Client: What surface of this bacterial DUF433 domain-containing protein does the nanobody cover?
Target sequence: MVASIDIGTLITRDPKLHSGRPIIAGTGTSVGRIAALYKQGYSAEEIAADKPHLTLVQIYAALTYYHANQAEIDTDLAEEQAAYEELAALHYSKQHQQ
Starting nanobody: EVQLVESGGGVVQPGGSLRLSCAASGSISDDLVSAWYRQAPGKQRELVALISALGKTKSADSVKGRFTISRVNAKDTVYLQMNSLRPEDTALYYCYMLDPGRGGNIEYWGQGTLVTVSS

Co-folded model of the target and the binder:
Amino acid sequence: MVASIDIGTLITRDPKLHSGRPIIAGTGTSVGRIAALYKQGYSAEEIAADKPHLTLVQIYAALTYYHANQAEIDTDLAEEQAAYEELAALHYSKQHQQ
Amino acid sequence: EVQLVESGGGVVQPGGSLRLSCAASGSISDDLVSAWYRQAPGKQRELVALISALGKTKSADSVKGRFTISRVNAKDTVYLQMNSLRPEDTALYYCYMLDPGRGGNIEYWGQGTLVTVSS
Repeated sequence: MVASIDIGTLITRDPKLHSGRPIIAGTGTSVGRIAALYKQGYSAEEIAADKPHLTLVQIYAALTYYHANQAEIDTDLAEEQAAYEELAALHYSKQHQQ
Repeated sequence: EVQLVESGGGVVQPGGSLRLSCAASGSISDDLVSAWYRQAPGKQRELVALISALGKTKSADSVKGRFTISRVNAKDTVYLQMNSLRPEDTALYYCYMLDPGRGGNIEYWGQGTLVTVSS
């Protein structure tokens, strides 16, 4: 038996994962992660090849969500980058303490 | 509920190598900003190496060229490859992961794995 996929269920939120950021349902993979790869120039097919636990349908759903909600996801990506930079800055400051 | 479990610590001679592993349990299957910290007796904890969600890395100057942080997504595992070990590298090594959040980050810490470099 093959049932039609309700594509509206492919993206969800879980407050226990990524602080409720959009994720691919049934996984811990955020829309932001997929969007970041896409923005670096990777195609959906290239992303699927790199992430064999994800289907092409799931990746396209994440990209569709991103294009419909770019401001939200871009904010999520900026927060992730800021967290990385904050940690990197603490490392730099630690090395130059004396 | 996420737990970080480090392994791979031990006693090694100067010039030797060790590979530390940090396995994340629970619902994490996305790449988190991850790091290794260390704390030697009587010293403050210091950042050793950092890896971004997209794989960009940075290392402390004291270990640059000797230690390499890496990640394997299929295993939810972060590694620290430690080469050319010196007695001053002796410390308790902690795994750290950060899940950036709206209005606040969620931080995960391991219990630590001991590395002793001695003749």

Consultant: Mainly a helical face running from target Glu72 to Ala88, plus the helix carrying Arg33 and the loops around His18 and Gly28. Numbering runs sequentially along each chain, without an antibody scheme. Nothing here has been made or tested; all structures and binding effects are predictions. Each variant is compared with the baseline, the best design so far.

Client: Does Leu98→Phe in the nanobody's CDR3 undermine what the baseline does well?

Consultant: Yes, it undermines predicted binding. Leu98 rests against target Ala83, whereas the variant cannot be placed reliably. The ring may be too bulky there.

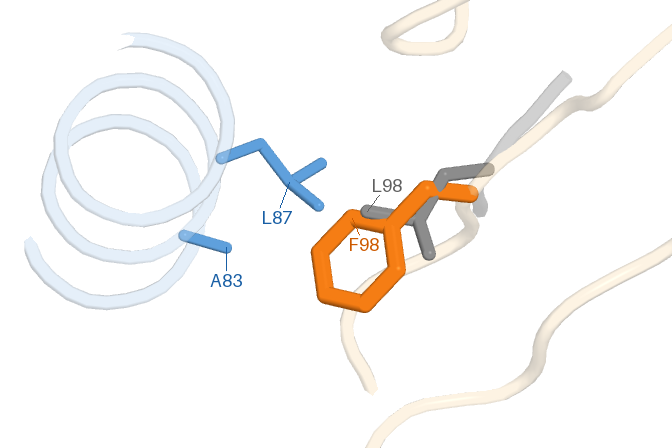
Leu98→Phe near target Ala83 and Leu87, with the old side chain gray, the new one orange and target residues blue. Each close-up shows one of several predicted models, with close polar atoms joined by dashes; the text follows the consensus of the predictions, so the two can differ.

Client: Does Ala53→Phe/Pro100→Phe/Gly101→Ser/Arg102→Gly weaken or strengthen the association?

Consultant: It weakens the predicted association greatly, leaving no dependable binding arrangement. In the baseline, Ala53 and Pro100 meet target Glu80, and Arg102 forms salt bridges with target Glu72 and Asp76. No single replacement can be blamed.

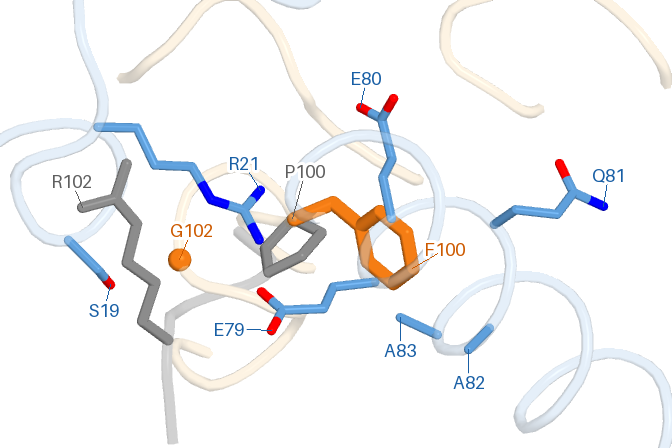
Pro100→Phe/Arg102→Gly laid onto the earlier pose, near target Arg21, Glu80 and Ala83.

Client: Does Leu50→Ile/Lys56→Gln in CDR2 hurt binding?

Consultant: No, it is predicted to help, and this becomes the baseline. Ile50 covers the same hydrophobic patch as leucine: target Tyr84, Leu87 and Ala88. Where Lys56 only grazes target Tyr84, glutamine lies against the ring and hydrogen-bonds to target Gln81. Binder Lys58 also gains a bond to the target's Ala88 backbone. This comparison cannot divide the credit.

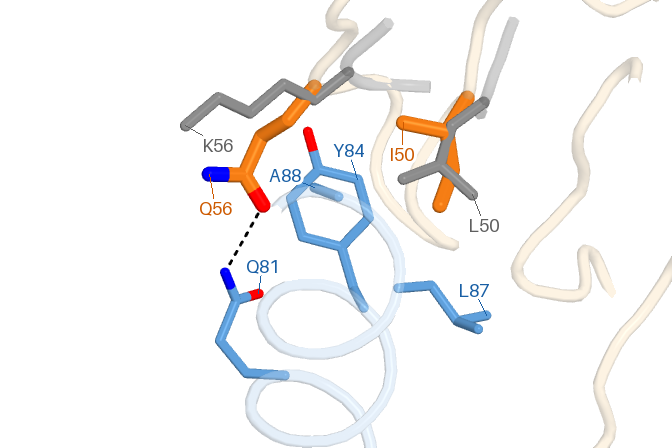
Leu50→Ile/Lys56→Gln beside target Gln81, Tyr84, Leu87 and Ala88.

Client: What is the net effect of Ile50→Leu/Leu54→Trp?

Consultant: A large predicted loss. Leu50 keeps the same partners. Leu54 skims target Arg33, Ala36 and Gln40, while tryptophan settles against target Glu80 and Gln81, hydrogen-bonding to the latter. Binder Lys58 and Asp99 each lose a hydrogen bond, but either replacement could be responsible.

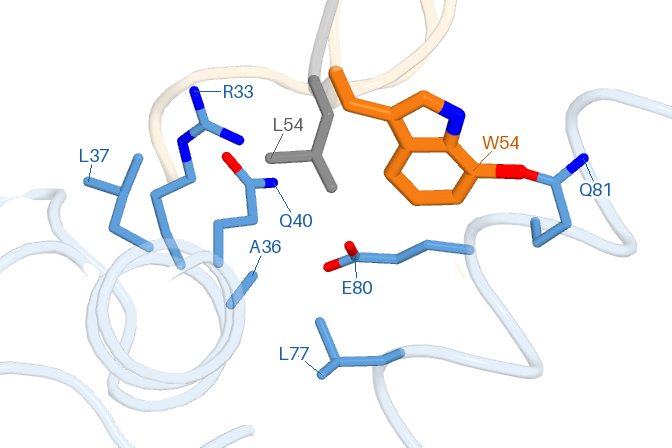
Leu54→Trp among target Arg33, Ala36, Glu80 and Gln81.

Client: Does Lys58→Asp in CDR2 undermine the baseline?

Consultant: Yes, modelled binding falls. Lysine donates a hydrogen bond to the backbone of target Ala88. Aspartate, shorter and unable to donate one, merely brushes target Tyr84, and binder Ile50 loses touch with that alanine too.

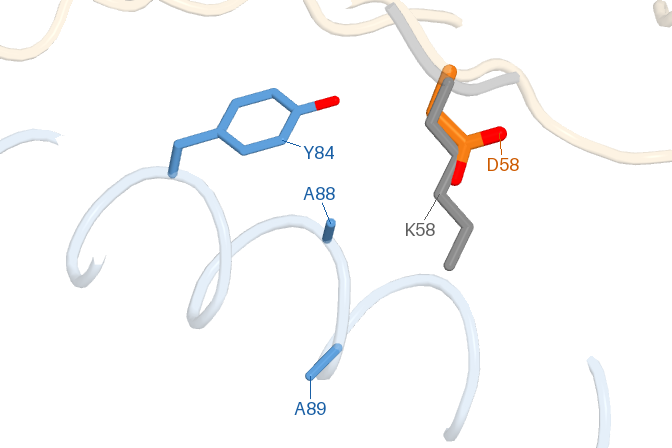
Lys58→Asp near target Tyr84 and Ala88.

Client: Does Tyr96→Thr, at the base of CDR3, weaken or strengthen the association?

Consultant: It weakens it sharply in the predictions. The tyrosine ring leans on target Leu87, while threonine makes no lasting contact. Binder Asp31, Lys58 and Asp99 also lose hydrogen bonds, so the ring may help seat the wider interface.

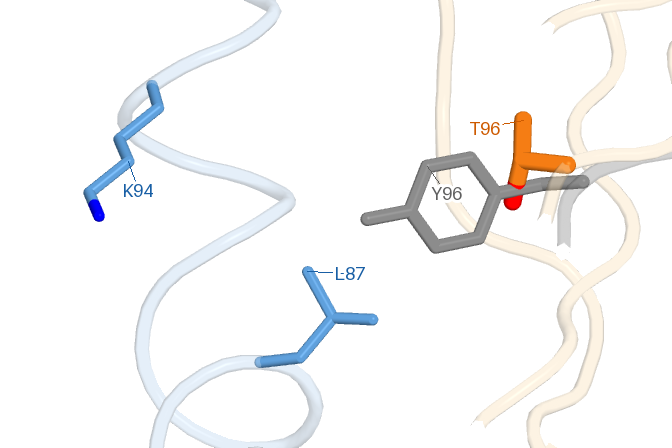
Tyr96→Thr beside target Leu87.

Client: Does Ser29→Arg/Asp30→Gly/Gln56→Phe/Arg102→Asn hurt binding?

Consultant: Yes, predicted binding suffers badly, and no reliable pose emerges. The variant gives up two salt bridges, Asp30 to target Arg33 and Arg102 to target Asp76, along with Gln56's bond to target Gln81. Their separate costs are unknown.

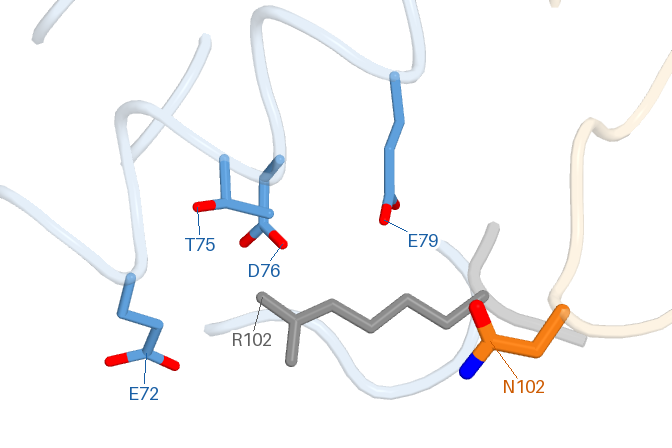
Arg102→Asn near target Glu72, Asp76 and Glu79.

Client: What is the net effect of Gln56→Ile?

Consultant: A net loss in predicted binding. Isoleucine cannot hydrogen-bond to target Gln81 and has only glancing contact with target Tyr84. New CDR1 bonds to target His18 and Gly28 apparently do not compensate. Glutamine's length and polar tip seem to suit this spot.

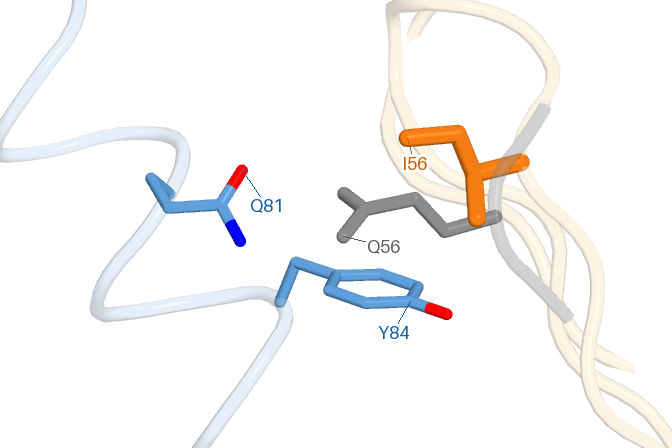
Gln56→Ile beside target Gln81 and Tyr84.

Client: Does Gly101→Ser in CDR3 undermine the baseline?

Consultant: Yes, it undermines computed binding. Glycine hardly meets the target, and serine adds a hydrogen bond to target Ser19, yet binder Ile50 and Lys58 both lose contacts with target Ala88. The loop may need glycine's backbone freedom to sit well.

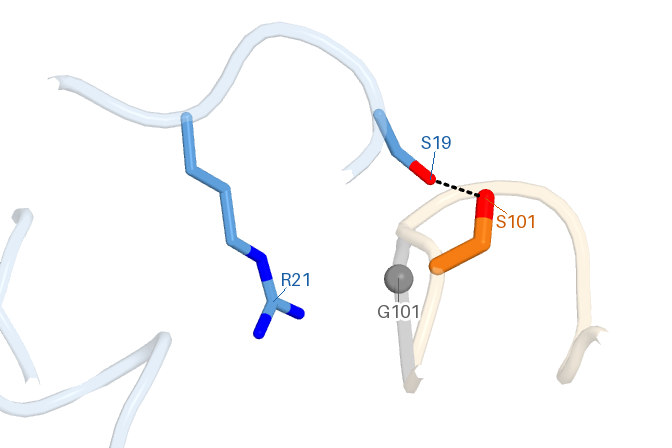
Gly101→Ser near target Ser19 and Arg21.

Client: Does Asp30→Glu/Val33→Ile/Leu54→Trp/Gly103→Ser weaken or strengthen the association?

Consultant: It strengthens the predicted association, and all four carry forward. In CDR1, Glu30 trades aspartate's salt bridge with target Arg33 for hydrogen bonds to target Gly28, Thr29 and His53. The larger Ile33 reaches target Ala83 as well as Tyr84. Trp54 now lies against target Ala36, Leu77 and Gln81, replacing leucine's faint contacts. Position 103 has no steady partner either way. Fuller hydrophobic contact plausibly helps, but the gain belongs to the group.

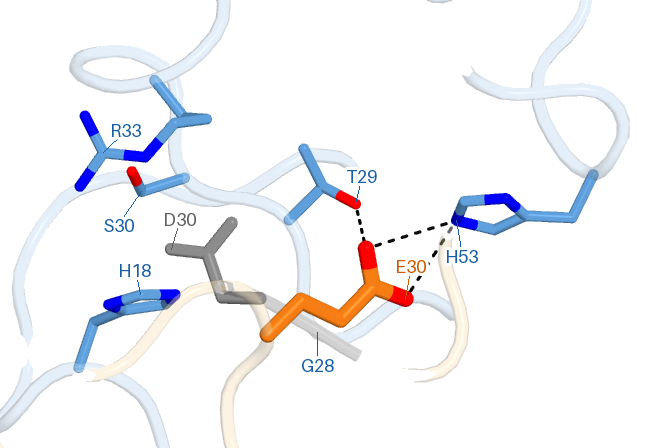
Asp30→Glu among target Gly28, Thr29, Arg33 and His53.

Client: Does Ile50→Leu alone hurt binding?

Consultant: Yes, heavily, according to the predictions. Both isomers touch target Tyr84, Leu87 and Ala88, so the contacts do not explain it; isoleucine's branching near the backbone may simply fit better. This suggests Leu50 also contributes to the loss when paired with Leu54→Trp.

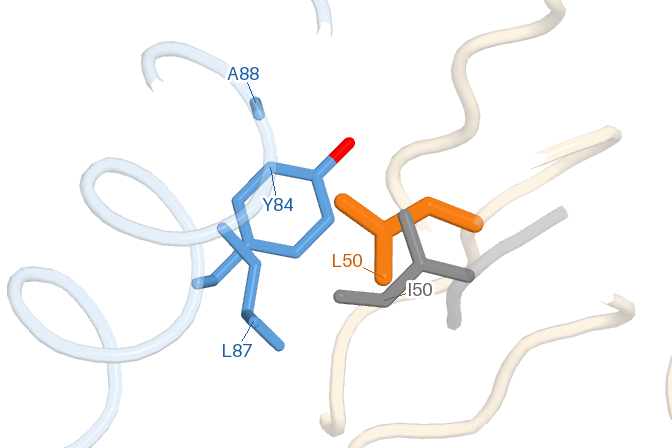
Ile50→Leu against target Tyr84, Leu87 and Ala88.

Client: What is the net effect of Ile33→Leu/Ile51→Leu/Asp99→Asn/Tyr108→Ala?

Consultant: A steep predicted loss, with no trustworthy placement. In the baseline, Ile33 sits on target Ala83 and Tyr84, and Asp99 hydrogen-bonds to target His18 and Ser19. Ile51 and Tyr108 are marginal to the interface, making the other two likelier suspects, though none is isolated.

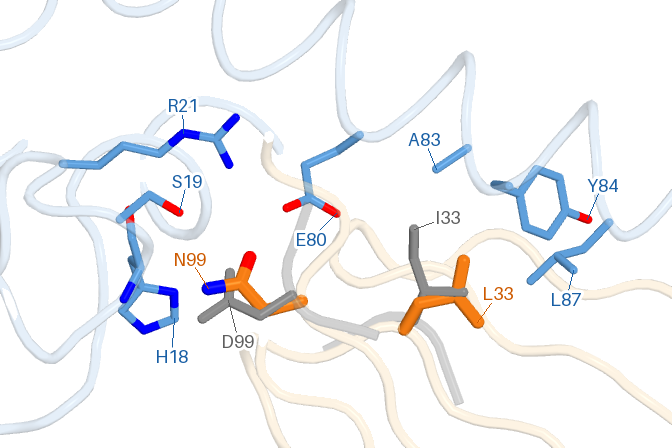
Ile33→Leu/Asp99→Asn near target His18, Ser19, Ala83 and Tyr84.

Client: Does Ile50→Leu/Lys58→Asp undermine the baseline?

Consultant: Yes, severely in the model. Both positions keep their neighbours, but the nanobody shifts: Trp54 leaves target Ala36 and Leu77, and Tyr96 leaves target Leu87. Each replacement is also unfavorable alone.

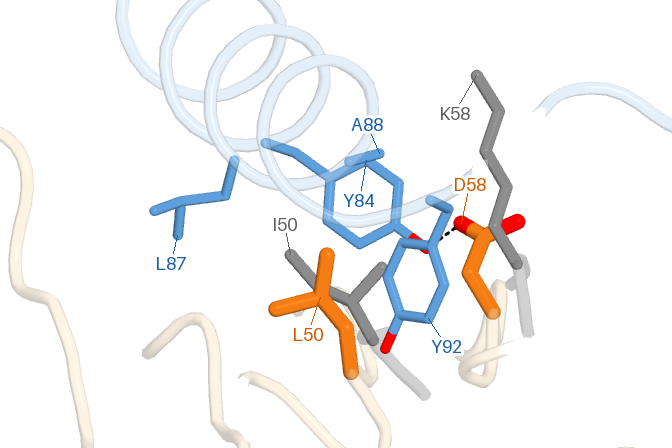
Ile50→Leu/Lys58→Asp near target Tyr84, Leu87 and Ala88.

Client: Does Glu30→Asn/Ile51→Leu/Tyr96→Gln/Arg102→Pro weaken or strengthen the association?

Consultant: It is expected to weaken it. Asn30 still bonds to target Gly28 and Thr29 but loses target His53, and position 51 stays peripheral. Gln96 scarcely reaches target Leu87, and Pro102 cannot form arginine's salt bridges with target Glu72 and Asp76. Any of these losses could contribute.

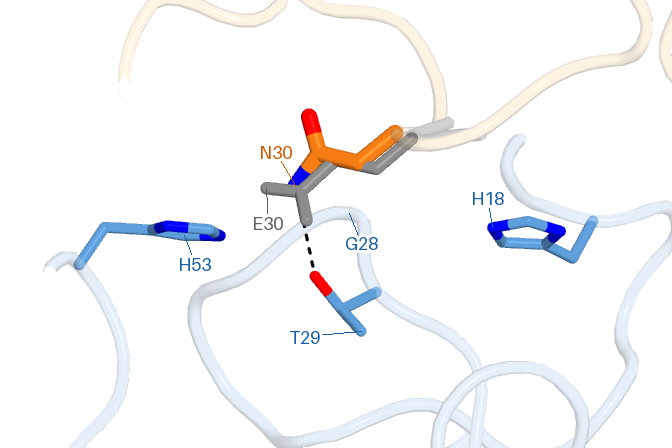
Glu30→Asn near target His18, Gly28, Thr29 and His53.

Client: Does Ile50→Leu/Pro100→Arg hurt binding?

Consultant: Yes, it hurts predicted binding. Leu50 retains its partners. Arg100 keeps proline's backbone bond to target Arg21 and its contact with Ala83, swapping target Glu80 for a salt bridge with Glu79. Binder Gln56 loses its bond to target Gln81. The drop is smaller than with Ile50→Leu alone, so arginine may offset some of it.

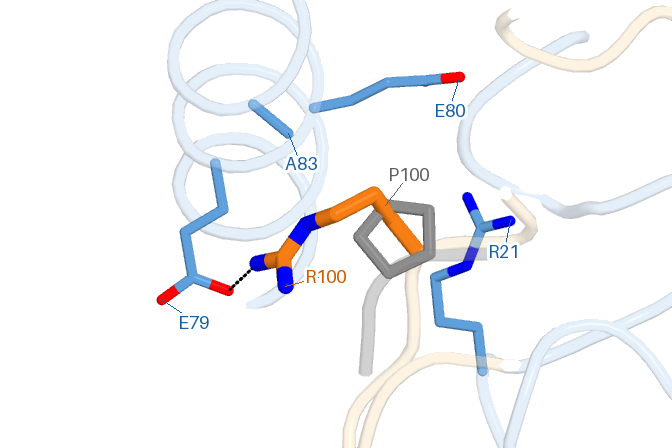
Pro100→Arg near target Arg21, Glu79, Glu80 and Ala83.

Client: What is the net effect of Ser29→Asp in CDR1?

Consultant: A net gain in predicted binding, making this the baseline. Serine bonds to the backbone of target His18; aspartate instead bonds to that of Gly28 and nestles against target His53. A carboxylate plausibly suits a backbone amide and a nearby histidine. Binder Gln56 and Lys58 also gain hydrogen bonds, to target Tyr84 and Ala88 respectively.

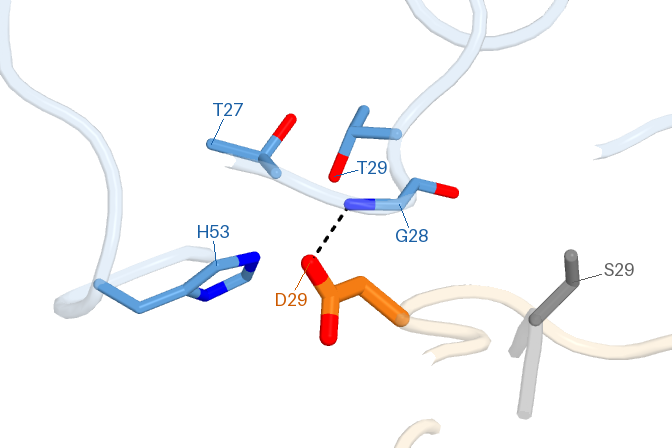
Ser29→Asp near target Gly28 and His53, with the old binder laid onto the new pose.

Client: Does Ser52→Thr/Gly104→Pro undermine the baseline?

Consultant: Yes, predicted binding drops a long way, and the complex becomes uncertain. Ser52 adjoins target Tyr84, and Gly104's backbone bonds to target Ser19. Threonine might crowd the ring, or proline, which is rigid and lacks an amide hydrogen, might disrupt the loop.

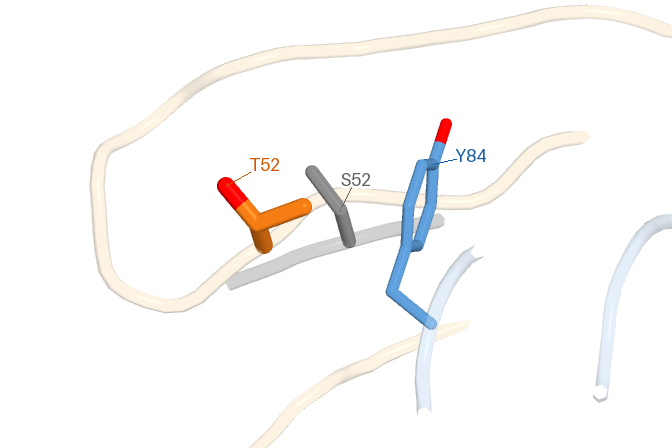
Ser52→Thr beside target Tyr84.

Client: Does Gly101→Ser/Gly104→Tyr weaken or strengthen the association?

Consultant: It weakens the modelled association markedly. Ser101 again bonds to target Ser19, but Tyr104 loses glycine's bond to that residue and finds no stable partner. Binder Asp99 also loses its salt bridge with target Arg21, suggesting a disturbed CDR3.

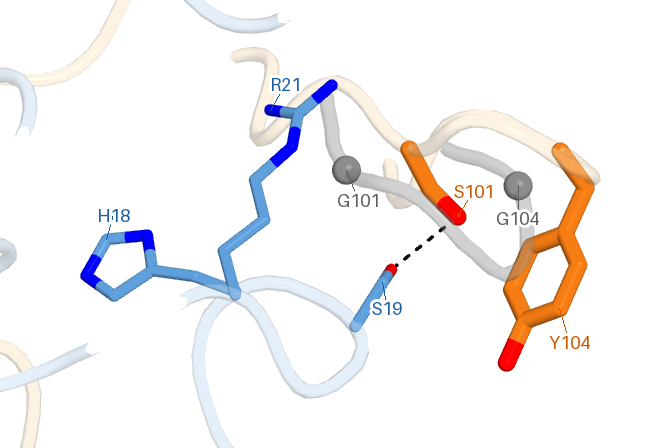
Gly101→Ser/Gly104→Tyr near target His18, Ser19 and Arg21.

Client: Does Gly101→Tyr hurt binding?

Consultant: Yes, the predicted damage is large. Tyrosine adds hydrogen bonds to target Arg21 and Glu80, which glycine cannot match. However, binder Asp29 loses target His53, and framework Tyr37 and Gln44 lose target Ser93 and Tyr92, respectively. As with serine, a side chain here seems to win local bonds at the expense of the overall fit.

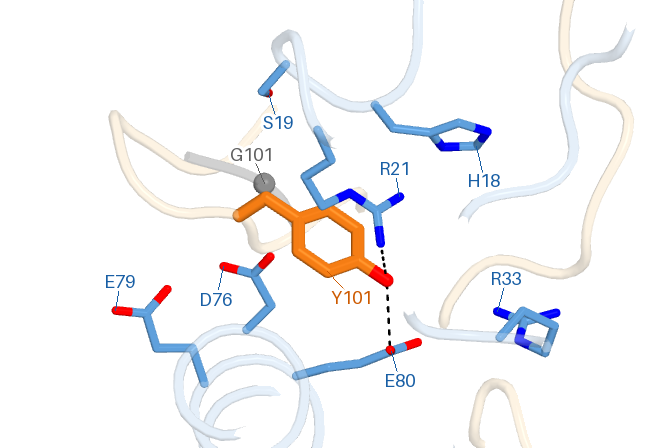
Gly101→Tyr near target Ser19, Arg21 and Glu80.

Client: Which design comes out best overall?

Consultant: The one carrying Ser29→Asp/Asp30→Glu/Val33→Ile/Leu50→Ile/Leu54→Trp/Lys56→Gln/Gly103→Ser. It is predicted to bind far better than the starting nanobody, with a confidently modelled interface.
Final sequence: EVQLVESGGGVVQPGGSLRLSCAASGSIDEDLISAWYRQAPGKQRELVAIISAWGQTKSADSVKGRFTISRVNAKDTVYLQMNSLRPEDTALYYCYMLDPGRSGNIEYWGQGTLVTVSS

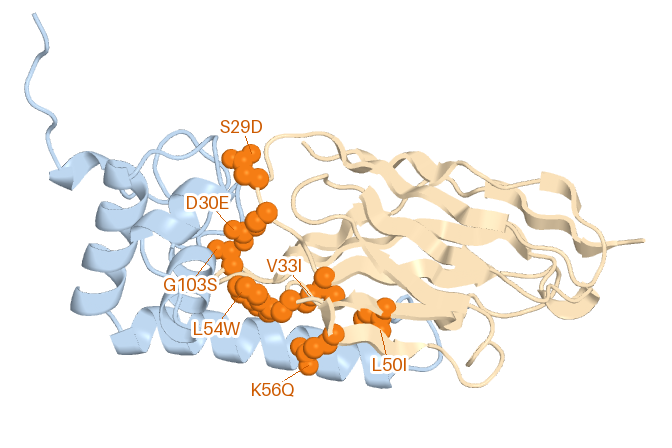
The whole final complex, with the target pale blue, the binder pale orange and side chains differing from the start as orange spheres.

Client: So what does this target want from a binder?

Consultant: The predictions favor well-fitted hydrophobic cover over target Ala83, Tyr84, Leu87 and Ala88, supplied by binder Ile33, Ile50 and Tyr96. The evidence is clearest for isoleucine at 50 and the aromatic ring at 96. Alongside, they favor long hydrogen-bond donors: Gln56 for target Gln81, and Lys58 for the target's Ala88 backbone. Trp54, finally resting on target Arg33, Ala36 and Leu37, is supported only as part of a group.

On the target's loops, they favor acidic side chains: Asp29 by target Gly28 and His53, Glu30 by His18 and Ser30, and Asp99 by His18 and Arg21. Binder Arg102 complements the target's acidic Glu72 and Asp76. Of these, only Asp29 is assessed alone.

They argue against leucine at binder position 50, aspartate at 58, isoleucine at 56, threonine at 96, phenylalanine at 98 and replacing Gly101, and, less directly, Gly104. On this surface, an extra local hydrogen bond does not seem worth unsettling the rest of the interface.